The surface the binder covers is mostly helical, a strip of hydrophobic side chains and cysteines with a few charged residues along it. It belongs to a bacterial winged helix-turn-helix transcriptional regulator.

Target sequence: MLNPDLFRALCDPTRAALVACIAKCGRGCSVSEVAECCSVDLSVVSRHLGVLARAGVLESRKEGRTVYYAVRYTALVTLLRSLANAFHECCPEGCGQGGGCCGSP

Starting binder, a 74-residue minibinder: SLEERIEARFDRFEAALLRIEDPELQDLMARFVASYIILTESLDPRSKESPAEILRVAARVLRRFQRRLRRRRQ

Here is the predicted structure of the unmutated complex.
């Protein structure tokens, strides 16, 4: 089952890279940290993070004067499973060929 | 190389994407595949490449891949 807002938010390769940067932080990233990690202009990053948060891919929290973004894991898992379901060929039953689309590593 | 690995991953989706008759949907799904590849490449613990480098390569490969899909639809 595909959530259209989640799907649209991640049909942008730049936003996917931003999500990856945030996931690698392990606890969350500020806008400045994300911009540096992905080498994307700060104003562009801010806009993309807003789109991702509105879609439910990210959540935010404030610590002191800084806002940190973190990945919502259920959203990420849903996205990856939606790709597998949409094609059926790559991972029709959750196992097969192809990096990362099969089962547990 | 990273580019060769990413291109090979896109190629594995080509047959499935060509079955999509709606060109707008085909293009959207190709971008989604790009996002999937970027996420899985970036989060692989054995990967040495940064998300920024993976994005640059995947975007370049995606553009070539989408042009190829359009030509093959004829």
């Amino acid at each position: 089952m595909l959530n259209p807002d989640l799907f649209r938010a991640l049909c942008d390769p730049t936003r996917a890279a931003l999500v990856a940067c945030i996931a690698k932080c392990g606890r969350g990233c500020s806008v400045s940290e994300v911009a540096e990690c992905c080498s994307v202009d700060l104003s562009v990053v801010s806009r993309h993070l807003g789109v991702l948060a509105r879609a439910g891919v990210l959540e935010s929290r404030k610590e002191g004067r800084t806002v940190y973004y973190a990945v919502r894991y259920t959203a990420l898992v849903t996205l990856l499973r939606s790709l597998a379901n949409a094609f059926h060929e790559c991972c029709p039953e959750g196992c097969g060929q192809g990096g990362g689309c099969c089962g547990s590593p | 190389s990273l580019e060769e690995r990413i291109e090979a991953r896109f190629d594995r989706f080509e047959a499935a994407l060509l079955r999509i008759e709606d060109p707008e949907l085909q293009d959207l799904m190709a971008r989604f595949v790009a996002s999937y590849i970027i996420l899985t490449e970036s989060l692989d613990p054995r990967s040495k490449e940064s998300p920024a480098e993976i994005l640059r390569v995947a975007a370049r490969v995606l553009r070539r891949f989408q042009r190829r899909l359009r030509r093959r639809r004829q």

The binder's second helix runs along this strip, from target Phe7 and Cys11, across Ala16, Ala20, Leu76 and Leu83, to Lys24. Its first helix meets target Phe87, and its third reaches target Pro13, Ala17 and Cys38. Every structure and every effect on binding described here is computed, not measured. Each candidate carries one or more swaps in the binder and is compared with the incumbent, the best design up to that point.

With Phe32Leu, the binder is expected to bind more tightly. In the second helix, Phe32 rests against target Phe7, Cys11, Leu79 and Leu83. Leucine keeps all of these but Leu79, while binder Met29 loses touch with target Phe7. Since the gain comes with less contact, a smaller, aliphatic side chain may simply sit more comfortably here. This candidate becomes the incumbent.

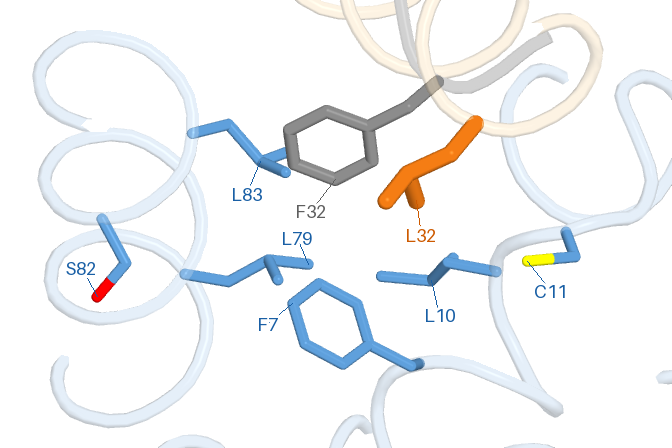
Phe32Leu near target Phe7, Cys11, Leu79 and Leu83, with the old side chain gray, the new one orange and target residues blue. Throughout, dashed lines are the polar contacts of just the one model drawn; the discussion ignores those that don't recur across predictions.

Computationally, the candidate carrying Leu43Val compares very unfavorably with the incumbent. Leu43, at the end of the second helix, only grazes target Ala20, Ala23, Lys24 and Leu76. Valine makes no lasting contact, and binder Leu39 slips off target Leu80. Leucine's reach, or its greater tendency to form helix, may matter more than its light contacts suggest.

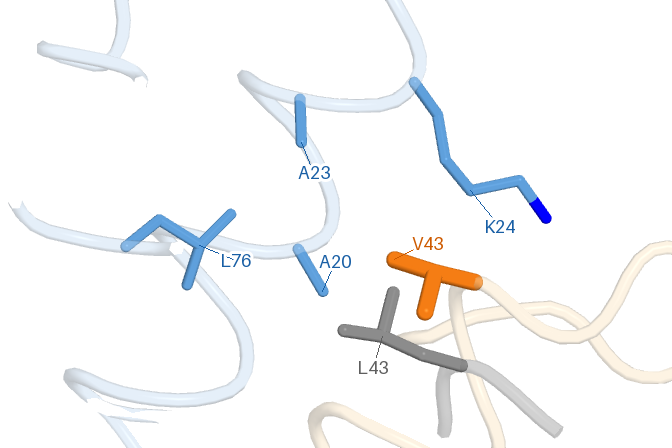
Leu43Val near target Ala20, Ala23, Lys24 and Leu76.

Introducing Ala52Gly sharply lowers predicted affinity. Ala52, early in the third helix, lies against target Cys38, which glycine scarcely reaches. Binder Ser35 gains a hydrogen bond to the backbone of target Asp12, but binder Val33 and Leu39 lose target Phe87 and Leu80, respectively. Removing the methyl group probably costs both a contact and some helical stiffness.

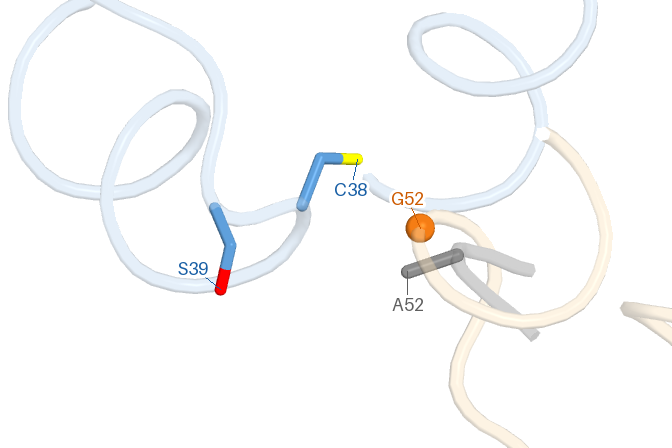
Ala52Gly near target Cys38 and Ser39.

Phe13Trp/Glu49Ile appears unfavorable to binding in the model. Tryptophan, in the first helix, leans on target Phe87 as phenylalanine does, and loop position 49 brushes target Lys24 before and after. The contacts do not explain the decline, which could come from the larger ring or the lost charge.

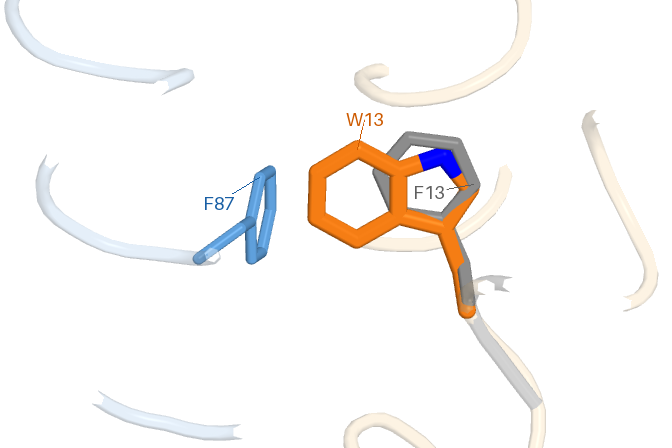
Phe13Trp beside target Phe87, with the old binder laid onto the new pose.

The affinity forecast for Ser35Val/Pro45Asn is steeply down, and the model cannot place the binder with confidence. Ser35, midway along the second helix, hydrogen-bonds to the backbone of target Leu10, which valine's side chain cannot do. Pro45 has no regular target partner but may brace its loop. Either swap could be responsible.

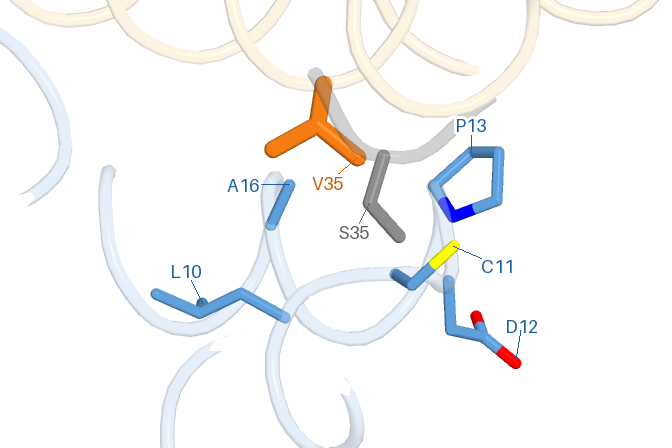
Ser35Val near target Leu10, Cys11, Asp12, Pro13 and Ala16.

With Leu39Phe, the binder is expected to bind much less tightly. Leu39 projects from the second helix into a hydrophobic patch of target Ala16, Val19, Ala20, Leu76 and Leu80. Phenylalanine keeps most of the patch but misses Ala16, and binder Pro51 loses target Ala20. The ring may be too bulky to let the neighboring helices settle.

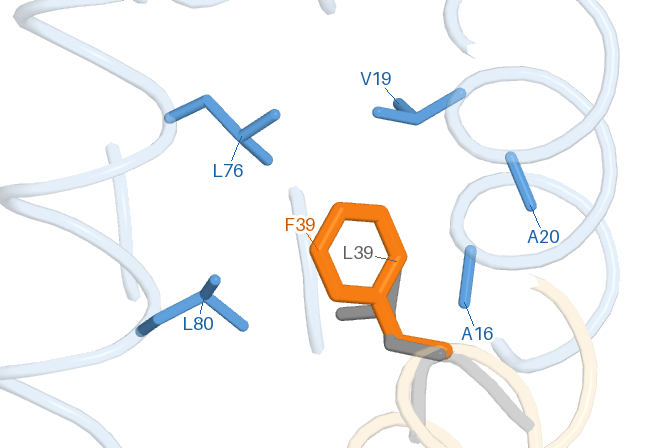
Leu39Phe among target Ala16, Val19, Ala20, Leu76 and Leu80, with the old binder laid onto the new pose.

In the computation, the candidate bearing Leu43Arg/Glu49Ile falls far behind the incumbent and has no reliable docking position. Arginine replaces a hydrophobic side chain with a positive charge near target Lys24, while isoleucine removes a negative charge near that same lysine. Repulsion is plausible, though the two effects cannot be separated.

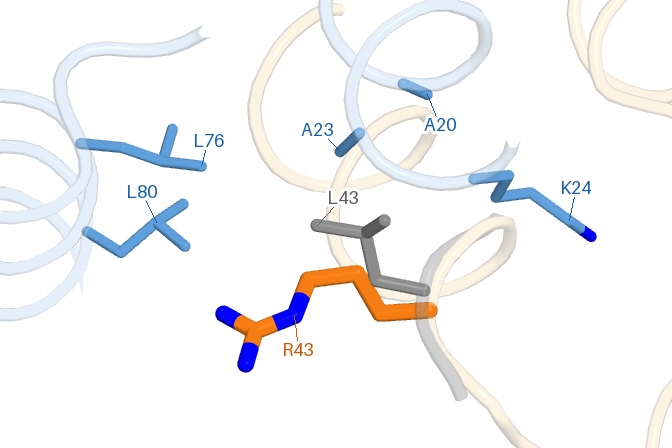
Leu43Arg near target Ala20, Lys24 and Leu76, with the variant laid onto the earlier pose.

Introducing Arg12Glu/Leu55Asp greatly reduces modelled affinity. Arg12, in the first helix, forms a salt bridge with target Glu89, and reversing its charge ends that contact. Leu55, in the third helix, covers target Pro13, Thr14 and Ala17, whereas aspartate retains only Ala17. Both swaps give up a chemical match, so both may contribute.

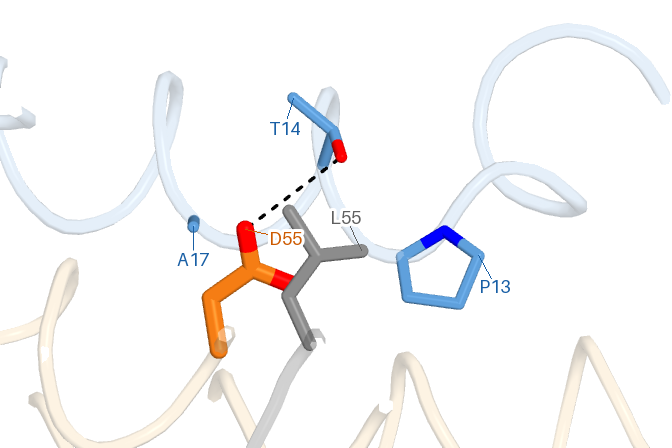
Leu55Asp near target Pro13, Thr14 and Ala17.

Phe13Leu/Ala52Asp, placed in the incumbent, is predicted to favor binding. Leu13 still meets target Phe87, Asp52 still meets target Cys38, and binder Ser35 adds a hydrogen bond to the backbone of target Asp12. That bond also appears with Ala52Gly, so it is no guarantee of improvement. Aspartate often stabilizes the start of a helix, and leucine may fit more easily, but neither can be credited alone. The pair joins Leu32 in the new incumbent.

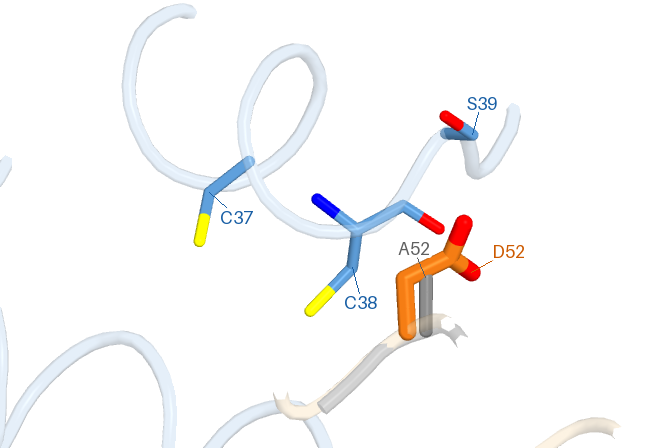
Ala52Asp near target Cys37, Cys38 and Ser39.

For Arg31Tyr/Ser42Gly, calculated affinity drops heavily, and no dependable complex emerges. Both positions lie in the second helix, where Arg31 hydrogen-bonds to the backbone of target Cys11 and Ser42 shares a backbone hydrogen bond with target Lys24. Tyrosine brings a stiff ring and glycine can loosen a helix, but their shares in the loss are unknown.

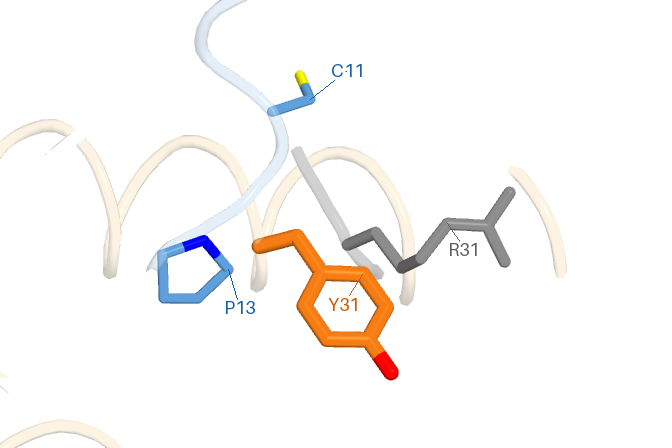
Arg31Tyr near target Cys11 and Pro13.

With Leu32Tyr/Asp52Leu, the binder is expected to bind far more weakly. Tyrosine adds target Leu10 and Leu79 to the partners of position 32, while Leu52 hardly reaches target Cys38. Binder Pro51 gains target Ala17, but three links vanish: binder Arg9's salt bridge to target Glu89, Ser35's bond to target Asp12, and Tyr36's contact with target Phe87. A ring at 32 may shift the helix, consistent with the advantage of leucine over phenylalanine, although the second swap clouds this reading.

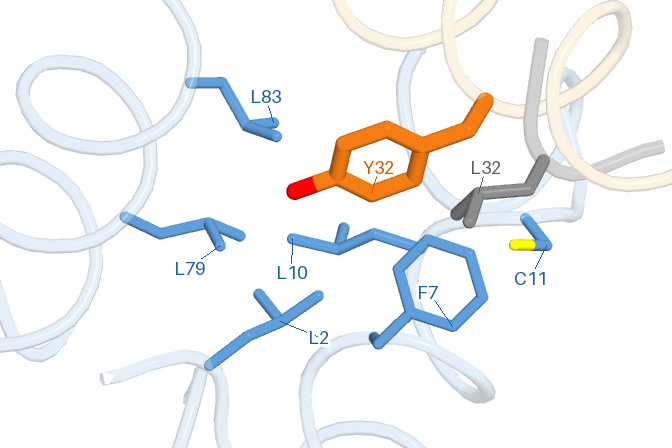
Leu32Tyr among target Phe7, Leu10, Cys11, Leu79 and Leu83.

The candidate carrying Pro45Leu compares unfavorably with the incumbent in the calculation. Neither side chain at this loop position holds a contact with the target, yet binder Leu39 loses target Leu76. The effect is probably indirect, with proline's constrained backbone helping to position the end of the second helix.

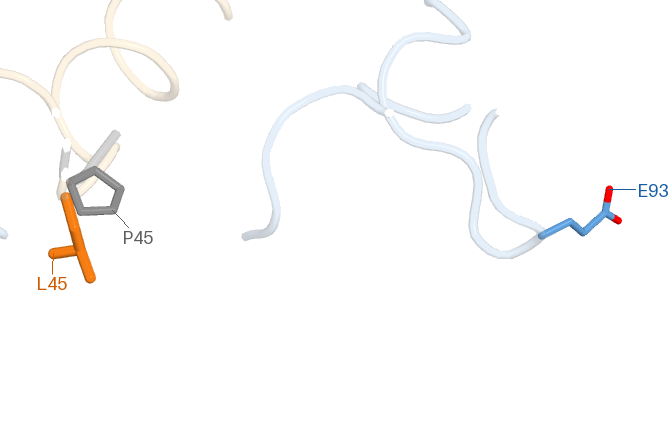
Pro45Leu with target Glu93.

Introducing Leu39Val cuts predicted affinity severely and leaves the binder's placement uncertain. Valine is still hydrophobic, but it is shorter and branches close to the backbone, so it probably cannot span the patch from target Ala16 to Leu80. Taken with the phenylalanine result, this suggests that the site selects for shape as well as hydrophobicity.

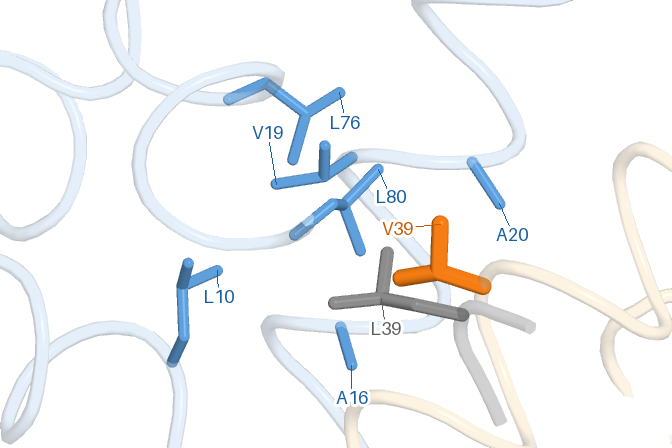
Leu39Val among target Ala16, Val19, Ala20, Leu76 and Leu80.

Pro45Gly/Leu55Gln seems strongly unfavorable to modelled binding. Glutamine keeps target Pro13 and Ala17 but gives up Thr14, a partner of Leu55. Gly45, like proline, stays clear of the target, and binder Leu39 again loses target Leu76, as it does with Pro45Leu. A looser loop and a more polar residue at 55 may both count.

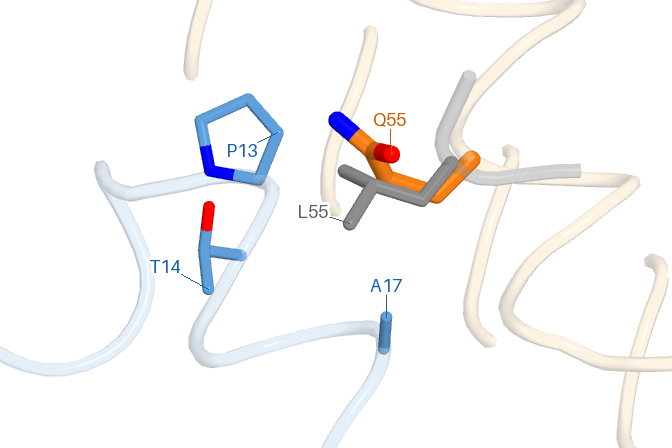
Leu55Gln near target Pro13, Thr14 and Ala17.

The affinity prediction for Leu13Ile/Leu43Ser points sharply down, with no trustworthy binding mode. Isoleucine changes the branching of the side chain facing target Phe87, and serine removes the hydrophobic reach toward target Ala20 and Leu76. Since shortening Leu43 to valine is costly by itself, serine is a reasonable suspect, though isoleucine is not cleared.

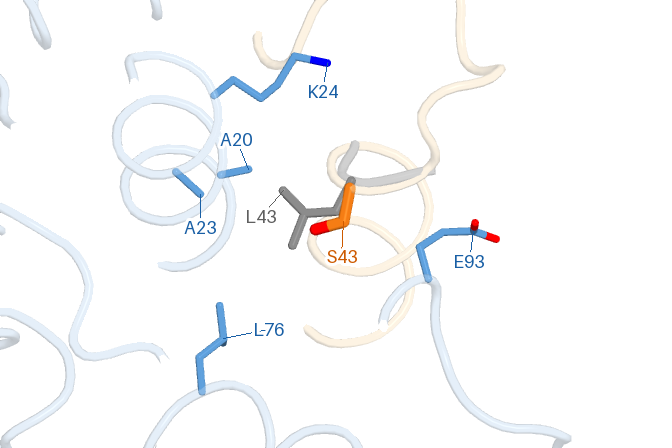
Leu43Ser near target Ala20, Ala23, Lys24 and Leu76, with the variant laid onto the earlier pose.

With Ser35His/Asp44His, the binder is expected to bind much less tightly, and its position becomes doubtful. Ser35 sits close enough to hydrogen-bond with the target backbone at both Leu10 and Asp12, a space probably too narrow for histidine. Asp44 has no stable target contact, but replacing it could also disturb the binder's loop.

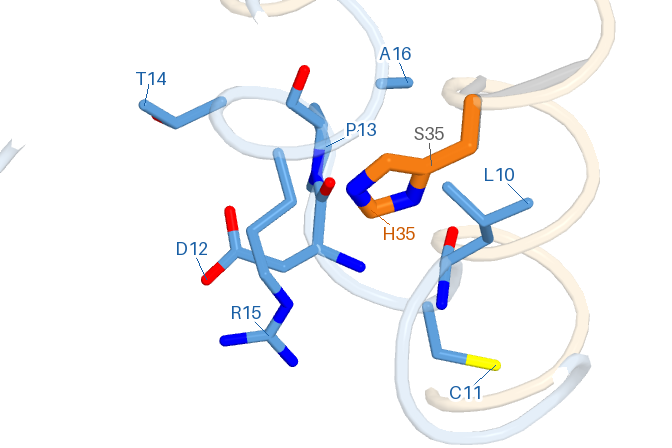
Ser35His near target residues Leu10 through Ala16, with the variant laid onto the earlier pose.

Computationally, the candidate with Ser35Ile/Tyr36Trp fares far worse than the incumbent and finds no convincing fit. Tyr36, in the second helix, lies across target Leu80, Leu83, Ala84 and Phe87 and hydrogen-bonds to target Glu89. Tryptophan is larger and lacks its hydroxyl, while isoleucine removes the hydroxyl of Ser35. Each swap thus threatens a polar anchor, and either might suffice.

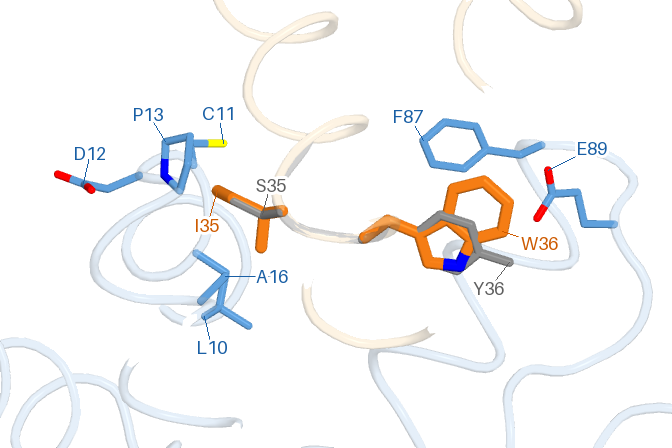
Ser35Ile/Tyr36Trp near target Leu10, Asp12, Phe87 and Glu89, with the variant laid onto the earlier pose.

Introducing Arg31Ser leaves predicted affinity about the same, and the incumbent stays. Serine gives up the hydrogen bond to the backbone of target Cys11 and only skims Cys11 and Pro13. That bond therefore looks dispensable, which suggests that the loss with Arg31Tyr/Ser42Gly arises from tyrosine's bulk, the glycine, or both.

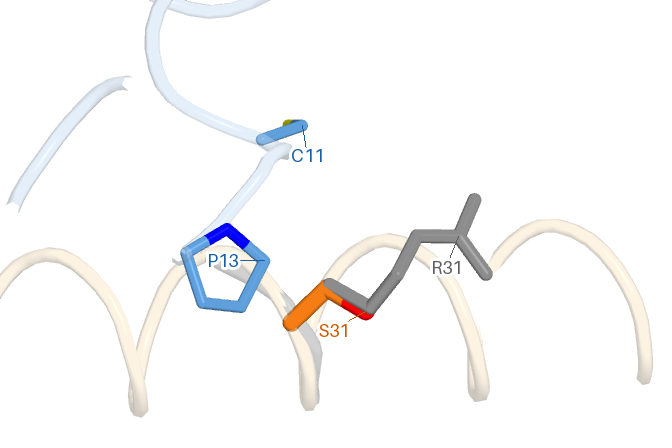
Arg31Ser near target Cys11 and Pro13, with the old binder laid onto the new pose.

Leu39Tyr appears highly unfavorable to computed binding, and the model settles on no secure arrangement. Tyrosine brings both a ring and a hydroxyl to the nonpolar patch around target Val19, Leu76 and Leu80. It probably shares phenylalanine's trouble with size and adds the cost of burying a polar group.

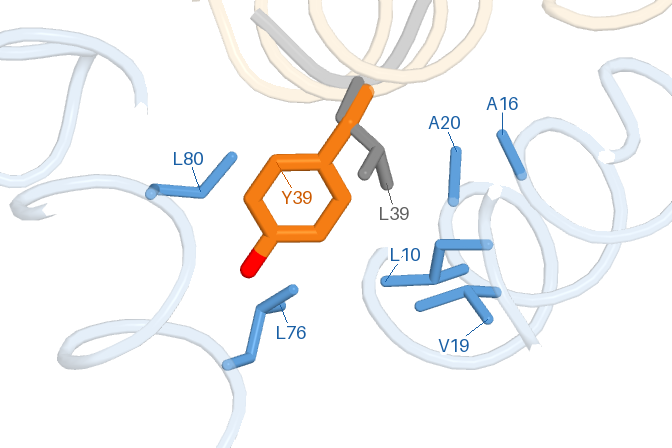
Leu39Tyr among target Ala16, Val19, Ala20, Leu76 and Leu80, with the variant laid onto the earlier pose.

The best design overall carries Phe13Leu/Phe32Leu/Ala52Asp. It is predicted to bind far better than the starting design, and its interface is modelled with confidence.

Final binder: SLEERIEARFDRLEAALLRIEDPELQDLMARLVASYIILTESLDPRSKESPDEILRVAARVLRRFQRRLRRRRQ

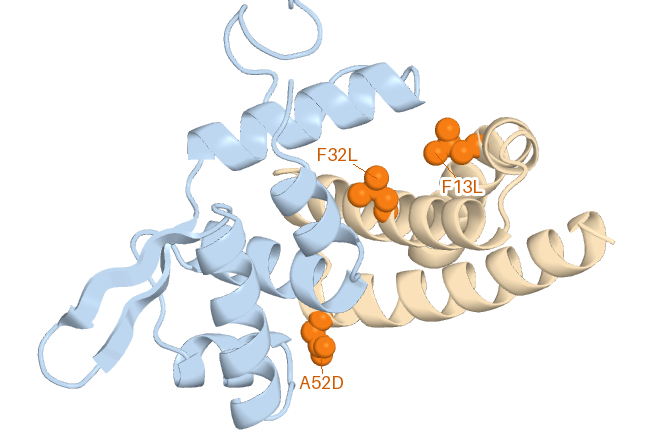
The final complex, with the target pale blue, the binder pale orange and side chains that differ from the start as orange spheres.

On this target, the predictions favor closely fitted aliphatic side chains over added bulk. The binder's second helix carries most of the interface. It does best with leucine at 39, in the patch of target Ala16, Val19, Ala20, Leu76 and Leu80, and with leucine at 32, against target Phe7, Cys11 and Leu83. Leu43 and the loop residue Pro45 are also worth keeping, despite touching the target little or not at all.

The evidence for other binder positions comes mostly from paired swaps and is less certain. It favors a small hydrogen-bonding serine at 35, facing the target backbone at Leu10 and Asp12, and tyrosine at 36, reaching from target Leu80 to Glu89. It also supports serine at 42, a hydrophobic leucine at 55 over target Pro13, and a positive residue in the first helix near target Glu89. Leucine at 13, against target Phe87, and aspartate at 52, against target Cys38, are favored as a pair. Position 31 accepts either arginine or serine.

The predictions argue against rings or valine at 39, a shorter side chain at 43, glycine at 52 and loss of the proline at 45. More tentatively, they discourage rings at 32, larger residues at 35 and polar ones at 55.